Designing a nanobody against Vibrio YfiA

A tyrosine on one of the helices of YfiA, a ribosome hibernation protein from Vibrio, is the landmark of this binding site. Around it lie leucine, isoleucine and methionine side chains, bordered by polar and charged residues. Our binder is a nanobody, a single antibody domain with three variable loops, CDR1 to CDR3.

The target sequence: MKLNITGKNIEITSAIRNHIESKFKKLEKWQTDIISCQTTFSEEPGKQMKFEAVIKVPKGQLIASAIHEDLYAAINEVEQKLERQLNKLQHKPDARRAEKPEVVEEE

The starting nanobody: QVQLVESGGGLVQAGGTLKLSCAASGSIDGIFSMAWYRQAPGKQRELVASIYNGGSTDYADSVKGRFTISKDNAENTLYLRMNSLKPEDTAVYYCKAIKYLDDGPVNYWGQGTQVTVSS

Co-folded model of the target and the binder:
């Protein structure tokens, strides 16, 4: 899976990179459907951290984001949201042509 | 372990200027953010200013335009320049650092330095 990690005015430490890679390893169950995964983290007012991920799939894209004071909590929540979206995509009645990927941003 | 030592506190008249320093030592590689907090007698500790490893800063509304946070990475020292000081700024000022380890964030605190602003 192509995983890209970007910080908006925040330097990505090796510990943070390792955490993202470790948590997103769970998405390998869907890796044949995943074209790419772009992740971004940035600061928000009030000591909050935002983490956002965009997964490209053949029929569109899936988006999830979360805001927490603890960046790792935001990463974990985004991964869980993406798992749910990927699972919904897999469980929809797939007529091989009529389905489109669900695009959901959960807060 | 990260050790933080504040200095530069003291007594100053209202309208005056003071510069606080926080020297960081130990395992300082990978510090994610640093901040100044303050605690007045009988009040809870409150955030004054923060700076992230990429250089972006944030300030409490009560100090915006008067205080400036900065960091000297070569000296591993955090600064707080306080201008136009008011009696309401009287507090113990604490330095904080946050580092992300494998299992989450770890907070490190200094022992604090007293700032007293007389009218």
């Amino acid at each position: 899976m192509k995983l890209n990690i970007t910080g908006k005015n925040i330097e990505i430490t090796s510990a943070i990179r390792n955490h993202i890679e470790s948590k997103f390893k769970k998405l390998e169950k869907w890796q044949t459907d995943i074209i790419s995964c772009q992740t971004t983290f940035s600061e928000e007012p009030g000591k909050q951290m935002k983490f956002e991920a965009v997964i490209k799939v053949p029929k569109g894209q899936l988006i999830a984001s979360a805001i927490h004071e603890d960046l790792y909590a935001a990463i974990n929540e985004v991964e869980q949201k993406l798992e749910r979206q990927l699972n919904k995509l897999q469980h929809k009645p797939d007529a091989r042509r009529a389905e489109k990927p669900e695009v959901v941003e959960e807060e | 372990q990260v050790q933080l030592v504040e200095s530069g506190g003291g007594l100053v008249q209202a309208g005056g200027t003071l510069k606080l320093s926080c020297a960081a030592s130990g395992s300082i590689d990978g510090i994610f953010s640093m901040a100044w907090y303050r605690q007045a007698p009988g009040k809870q500790r409150e955030l004054v200013a923060s700076i992230y490893n990429g250089g972006s800063t944030d300030y409490a509304d009560s100090v915006k335009g008067r205080f400036t946070i900065s960091k000297d990475n070569a000296e591993n020292t955090l600064y707080l320049r306080m201008n136009s000081l008011k009696p309401e700024d009287t507090a113990v000022y604490y330095c904080k650092a946050i580092k992300y380890l494998d299992d989450g964030p770890v907070n490190y605190w200094g022992q604090g330095t007293q700032v007293t602003v007389s009218s």

Numbering runs sequentially along each chain, without an antibody scheme. Every structure here is modelled, and every gain, loss or tie is a computed estimate rather than a measurement.

At the start, the binder's CDR3 sits at that landmark, target Tyr72, while CDR1 touches target Ile10, Ile16 and Met49, and CDR2 reaches target Glu11 and Glu43. Each mutant is built on the best design so far, the incumbent, and compared with it. Changes always refer to the binder.

The first mutant is N53S+G54I, and predicted binding is sharply reduced. In CDR2, Asn53 lies against target Glu11 and hydrogen-bonds to its backbone, while Gly54 grazes target Asn9, Ile10 and Glu11. The mutant has no reliable placement on the target. Serine may be too short to replace the amide, or isoleucine too bulky for the glycine's place.

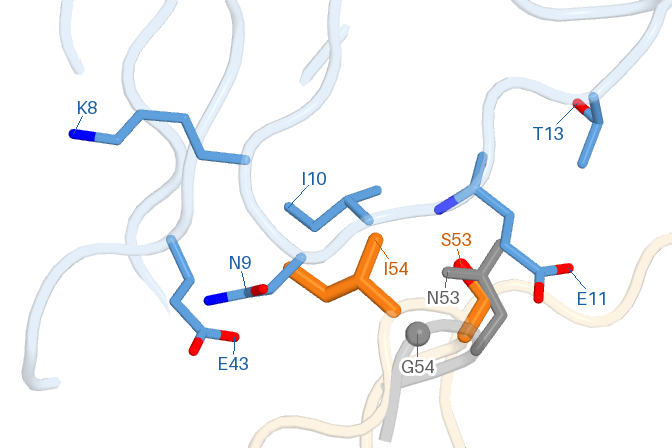
N53S+G54I overlaid on the incumbent's pose near target Asn9, Ile10 and Glu11, with old side chains gray, new ones orange and target residues blue. These views use one predicted model apiece and draw its polar contacts as dashes; the text goes by what most predictions agree on, which may be fewer bonds.

With N53I+G54N, predicted binding is also greatly reduced. Isoleucine has no side-chain group that can hydrogen-bond to target Glu11, and asparagine restricts a backbone that glycine leaves flexible. No convincing complex emerges, and either change could be responsible.

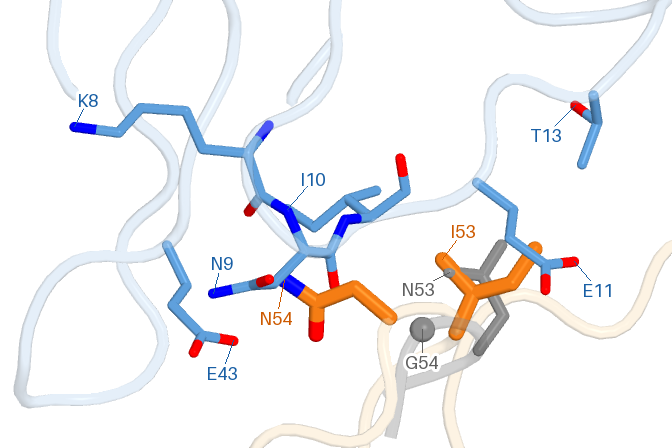
N53I+G54N overlaid on the incumbent's pose beside target Asn9, Ile10 and Glu11.

S56P+Y100G leaves predicted binding much reduced. Ser56 in CDR2 hydrogen-bonds to target Glu43. Tyr100 in CDR3 packs against target Ile16, Leu71 and Tyr72 and hydrogen-bonds to the Leu71 backbone. Proline removes the serine hydroxyl and glycine removes the whole tyrosine side chain, which plausibly explains why the model cannot settle on a pose.

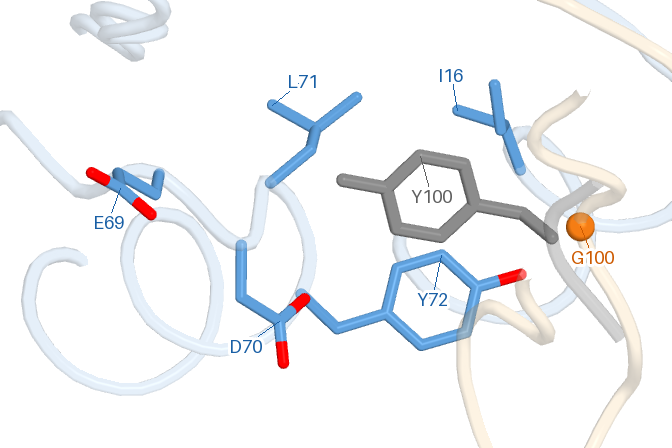
Y100G overlaid on the incumbent's pose, with target Ile16, Leu71 and Tyr72.

For Y52L+D58Y, both in CDR2, predicted binding is essentially unchanged. Leu52 rests against target Glu43 as Tyr52 does, suggesting that this contact needs no aromatic ring. Asp58 only brushes target Pro45 and Gly46, and Tyr58 only brushes target Lys47. The starting design remains the incumbent.

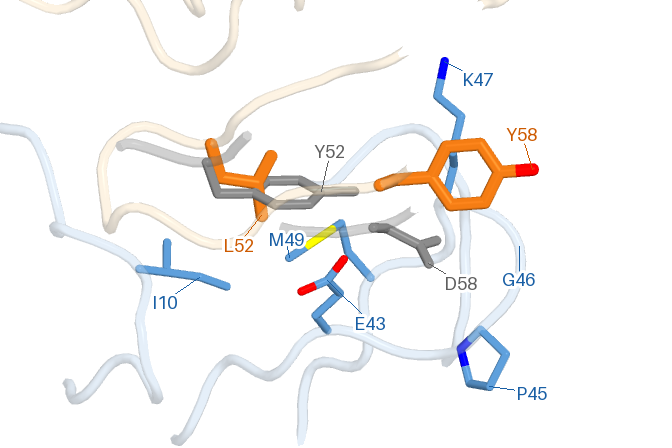
Y52L+D58Y near target Glu43, Pro45, Gly46 and Lys47.

Next comes G30E+D102T, and predicted binding is improved. Gly30 in CDR1 scarcely reaches target Thr13, whereas Glu30 packs against Thr13 and Ser14 and hydrogen-bonds to both the backbone and side chain of Ser14. A carboxylate suits the start of a helix, where backbone NH groups lack partners. Position 102 in CDR3 skims target His19 and Tyr72 before and after. The new contacts point to Glu30, although its effect is not isolated. Both changes enter the incumbent.

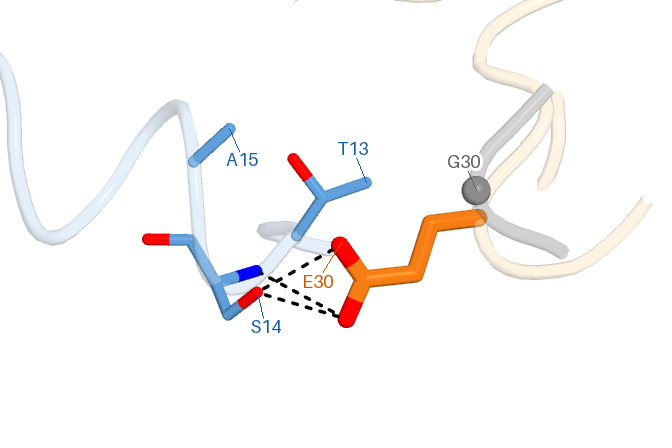
G30E beside target Thr13, Ser14 and Ala15.

I28T+G54K gives reduced predicted binding. Position 28 in CDR1 has no lasting target contact as either residue. Lys54 goes well beyond the glycine's light touch, packing against target Asn9, Ile10 and Glu11 and hydrogen-bonding to the backbone of target Gly7. These added contacts do not explain the decline. The cost may lie within the nanobody, in the shape of either loop.

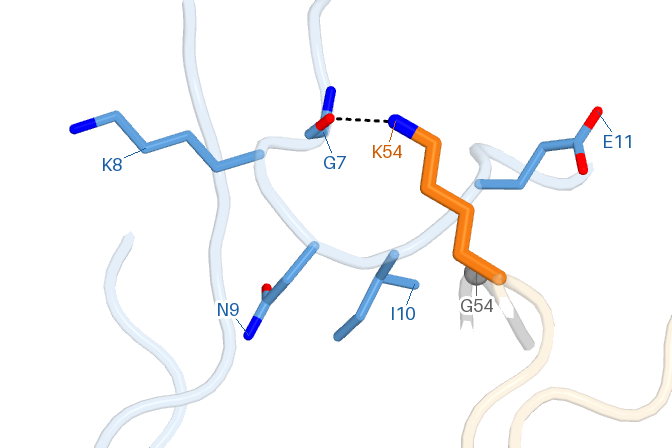
G54K along the target stretch from Gly7 to Glu11.

Under S56D+Y100N, predicted binding is heavily reduced. In this incumbent Ser56 only grazes target Asn9 and Glu43, and aspartate would bring a negative charge near that glutamate. Asparagine can form hydrogen bonds, but cannot match the broad surface that Tyr100 presents to target Ile16, Leu71 and Tyr72. The mutant finds no dependable pose.

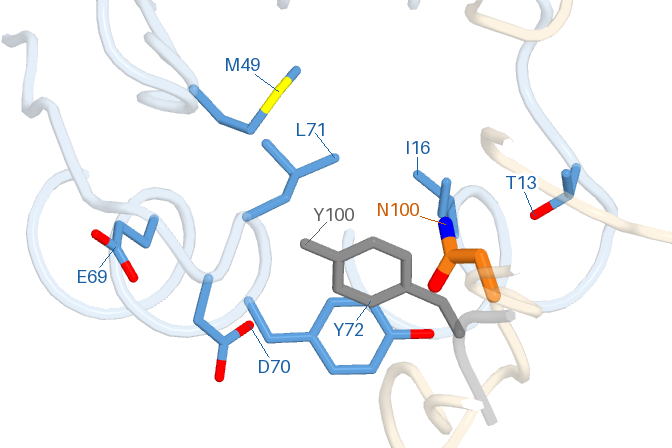
Y100N overlaid on the incumbent's pose among target Ile16, Leu71 and Tyr72.

E30G+G104E brings a large reduction in predicted binding. The glycine gives up Glu30's hold on target Thr13 and Ser14, and the glutamate adds bulk and charge in CDR3, where Gly104 just touches target Tyr72. The complex can no longer be placed with confidence. Since the starting design docks with Gly30, G104E probably contributes.

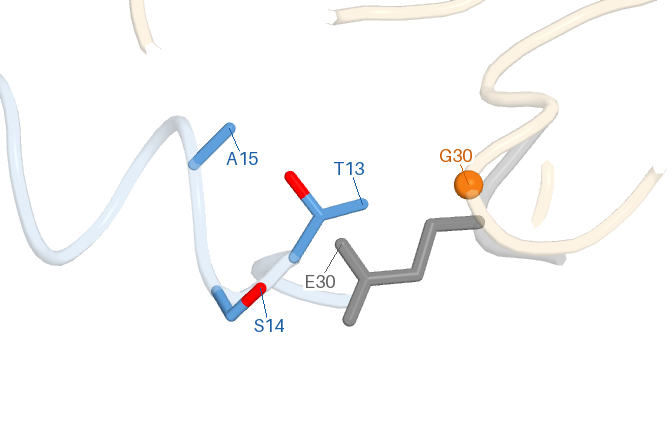
E30G overlaid on the incumbent's pose at target Thr13, Ser14 and Ala15.

With F32L+I98L, predicted binding is improved. In CDR1, Leu32 keeps the phenylalanine's packing against target Ile10 and Ile16 but lets go of Met49. Position 98 in CDR3 makes no persistent target contact either way. Target Lys47 loses a hydrogen bond from binder Tyr37, packing from binder Leu47, and the nearby like charge of binder Lys96. A smaller hydrophobic side chain may let the nanobody sit more comfortably, and relief of repulsion may help, but neither change is tested alone. This mutant becomes the incumbent.

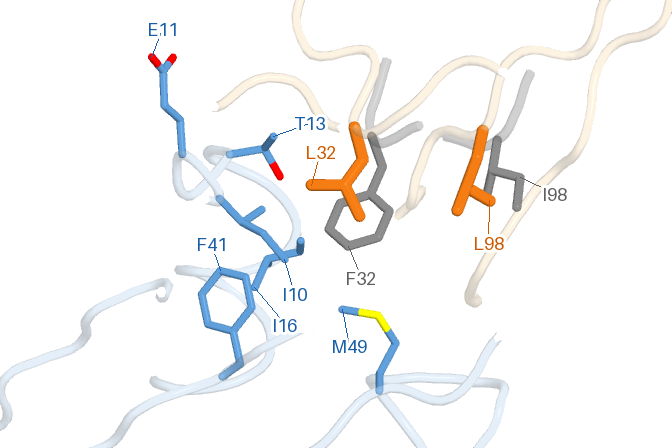
F32L+I98L with target Ile10, Ile16, Phe41 and Met49.

E30D+L32F leaves predicted binding strongly reduced. Asp30 keeps the charge but is one methylene shorter, and it merely grazes target Thr13, without the bonds to Ser14. Phe32 regains target Met49 and binder Leu47 returns to target Lys47, while binder Tyr52 loses its packing against target Ile10. Reach seems to matter at position 30, though the restored phenylalanine may share the blame.

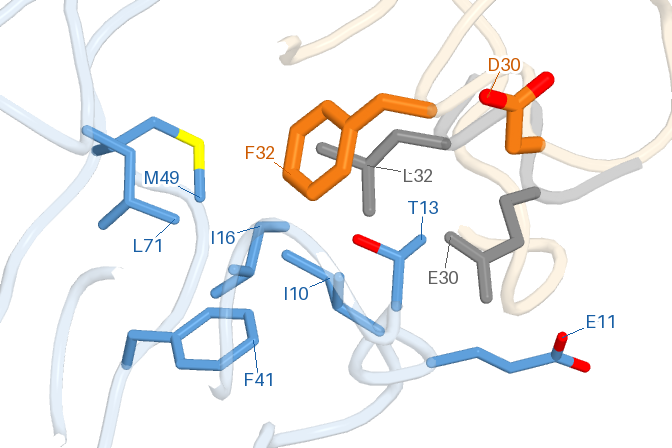
E30D+L32F with target Ile10, Thr13, Ile16 and Met49.

For L101N+D103E, both in CDR3, predicted binding is greatly reduced. Leu101 hydrogen-bonds to target Tyr72 through its backbone, and Asp103 has only a glancing contact with that tyrosine. Asparagine could in principle keep a backbone bond, so the contacts do not explain why no credible pose remains. The loop's shape may depend on these side chains.

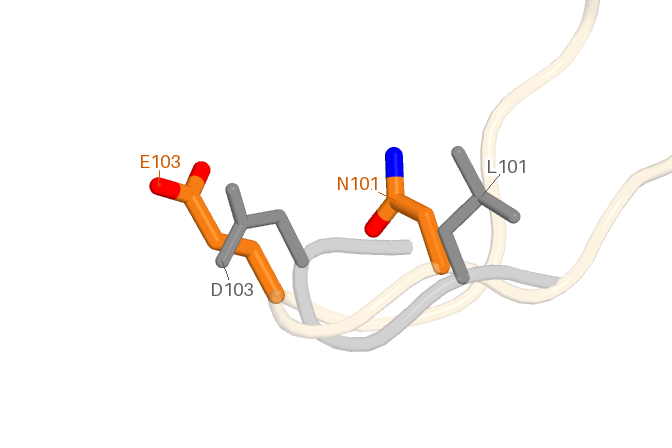
L101N+D103E, with no target residue close enough to be drawn.

N53S+P105S yields much reduced predicted binding. Serine again shortens the side chain that bonds to the backbone of target Glu11. In CDR3, Pro105 packs against target Asp70, and replacing it removes a ring that also stiffens the loop. The pose becomes uncertain, as with the earlier replacements of Asn53, although each has a companion change.

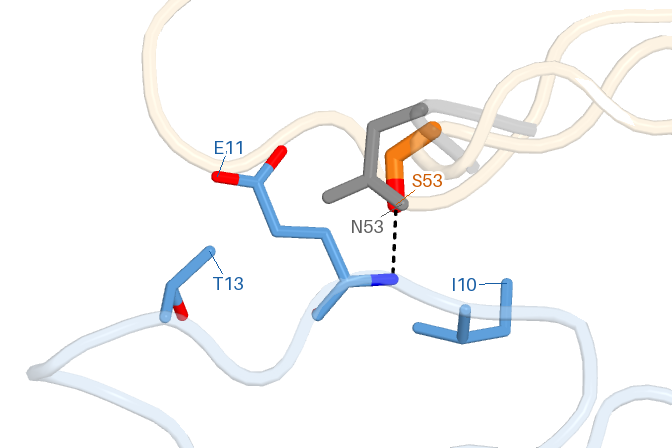
N53S beside target Ile10, Glu11 and Thr13.

With Y52Q+L101F, predicted binding is severely reduced. Tyr52 now packs against target Ile10 as well as Glu43, and polar glutamine is probably a poorer partner for isoleucine. Phenylalanine keeps position 101 hydrophobic, but its bulk might displace the backbone that bonds to target Tyr72. There is no trustworthy pose to distinguish these possibilities.

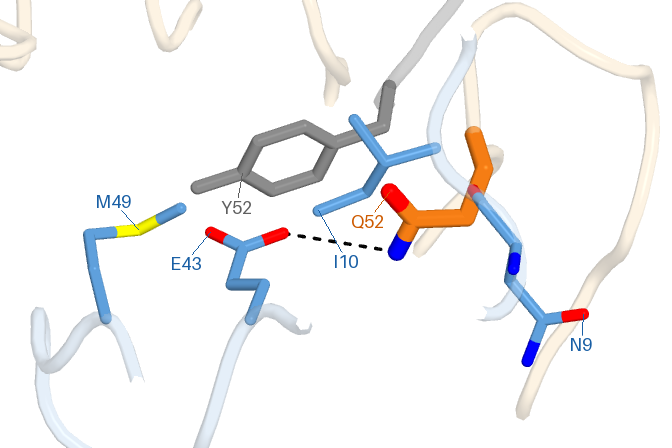
Y52Q near target Ile10, Glu43 and Met49.

T102N+P105D reduces predicted binding by a wide margin, leaving no clear docking arrangement. Thr102 makes only slight contact with target His19 and Tyr72. Aspartate at 105 would replace the proline's packing against target Asp70 with a like charge, making it the more obvious suspect. Loss of loop rigidity would fit both this mutant and the one with Ser105.

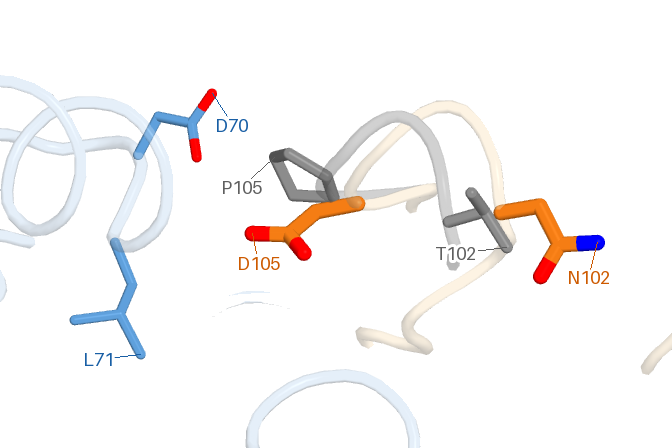
T102N+P105D overlaid on the incumbent's pose near target Asp70 and Leu71.

For G54A+S56I, predicted binding is far reduced. Ala54 packs against target Ile10 and Glu11, and Ile56 against target Asn9, where the old residues hardly touch. As with Lys54, extra contact accompanies a poorer result and does not explain it. CDR2 may need a backbone shape that glycine adopts most easily, or Ile56 may be ill suited to its polar surroundings.

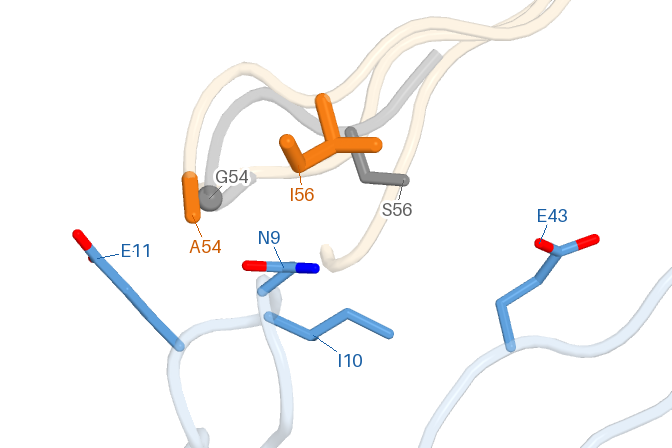
G54A+S56I beside target Asn9, Ile10 and Glu11.

D58G+G104P leaves predicted binding steeply reduced. Asp58 now lies near the like charge of target Glu43, so removing it might be expected to help, yet no firm pose is found. Proline would severely constrain CDR3 where Gly104 brushes target Tyr72. Position 58 has already tolerated tyrosine, which makes the proline the likelier cause.

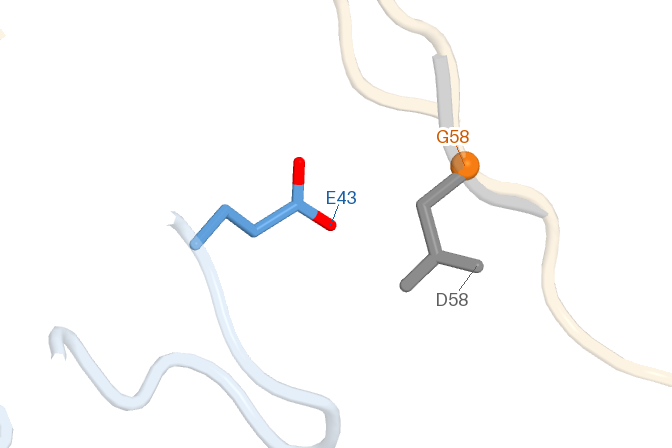
D58G near target Glu43.

With Y52H+Y100L, predicted binding is much reduced. Histidine offers target Ile10 and Glu43 a smaller, more polar ring. Leucine keeps position 100 hydrophobic, but lacks the tyrosine's hydroxyl and its broad face for target Ile16, Leu71 and Tyr72. Once again, a mutant without Tyr100 has no well-defined pose.

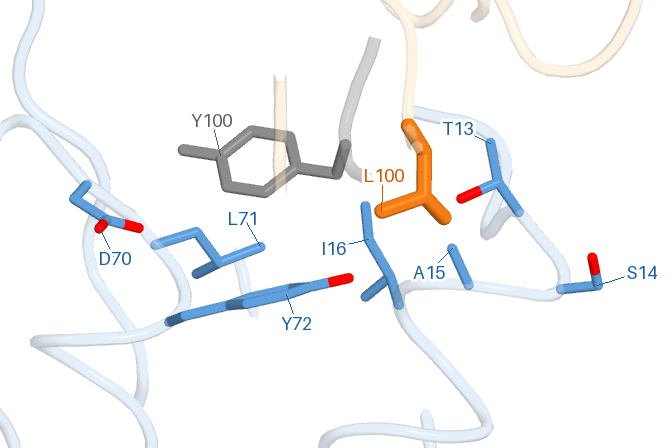
Y100L overlaid on the incumbent's pose among target Ile16, Leu71 and Tyr72.

The best design overall carries G30E+F32L+I98L+D102T. Its predicted binding is greatly improved over the start, and its modelled interface is moderately confident.

The final sequence: QVQLVESGGGLVQAGGTLKLSCAASGSIDEILSMAWYRQAPGKQRELVASIYNGGSTDYADSVKGRFTISKDNAENTLYLRMNSLKPEDTAVYYCKALKYLTDGPVNYWGQGTQVTVSS

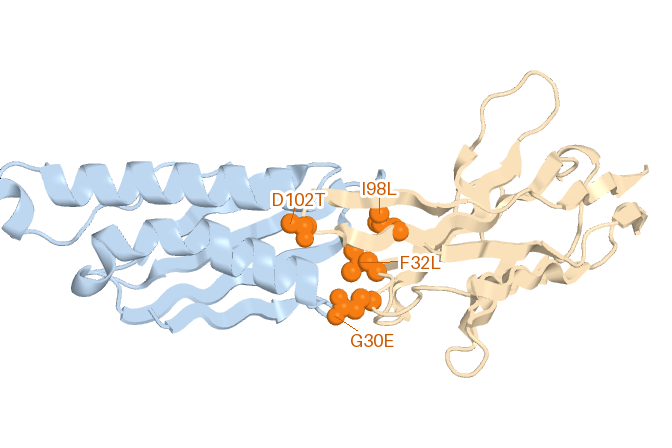
The whole final complex, with the target pale blue, the binder pale orange and side chains that differ from the start as orange spheres.

What does this target want? Because changes come in pairs, the preferences are inferences. The predictions favor a hydrophobic center, with binder Tyr100 against target Ile16, Leu71 and Tyr72, and binder Leu32 against target Ile10 and Ile16. At the rim they favor polar side chains long enough to reach the target's backbone: Glu30 for target Ser14 and Asn53 for target Glu11. Binder position 52 suits a sizeable, largely nonpolar residue, tyrosine or possibly leucine. In CDR3 they favor keeping Leu101, whose backbone bonds to target Tyr72, and Pro105, which rests on target Asp70. Leu98 and Thr102 come along with the gains but have no evident role at the interface.

The predictions argue against shortening Glu30 or Asn53, shrinking Tyr100, replacing binder Gly54 or Gly104, and probably placing new acidic side chains beside target Glu43 or Asp70. They also discourage adding contacts for their own sake: extra packing from CDR2 accompanies reduced predicted binding, while one improved mutant gives up contact with target Met49 and Lys47.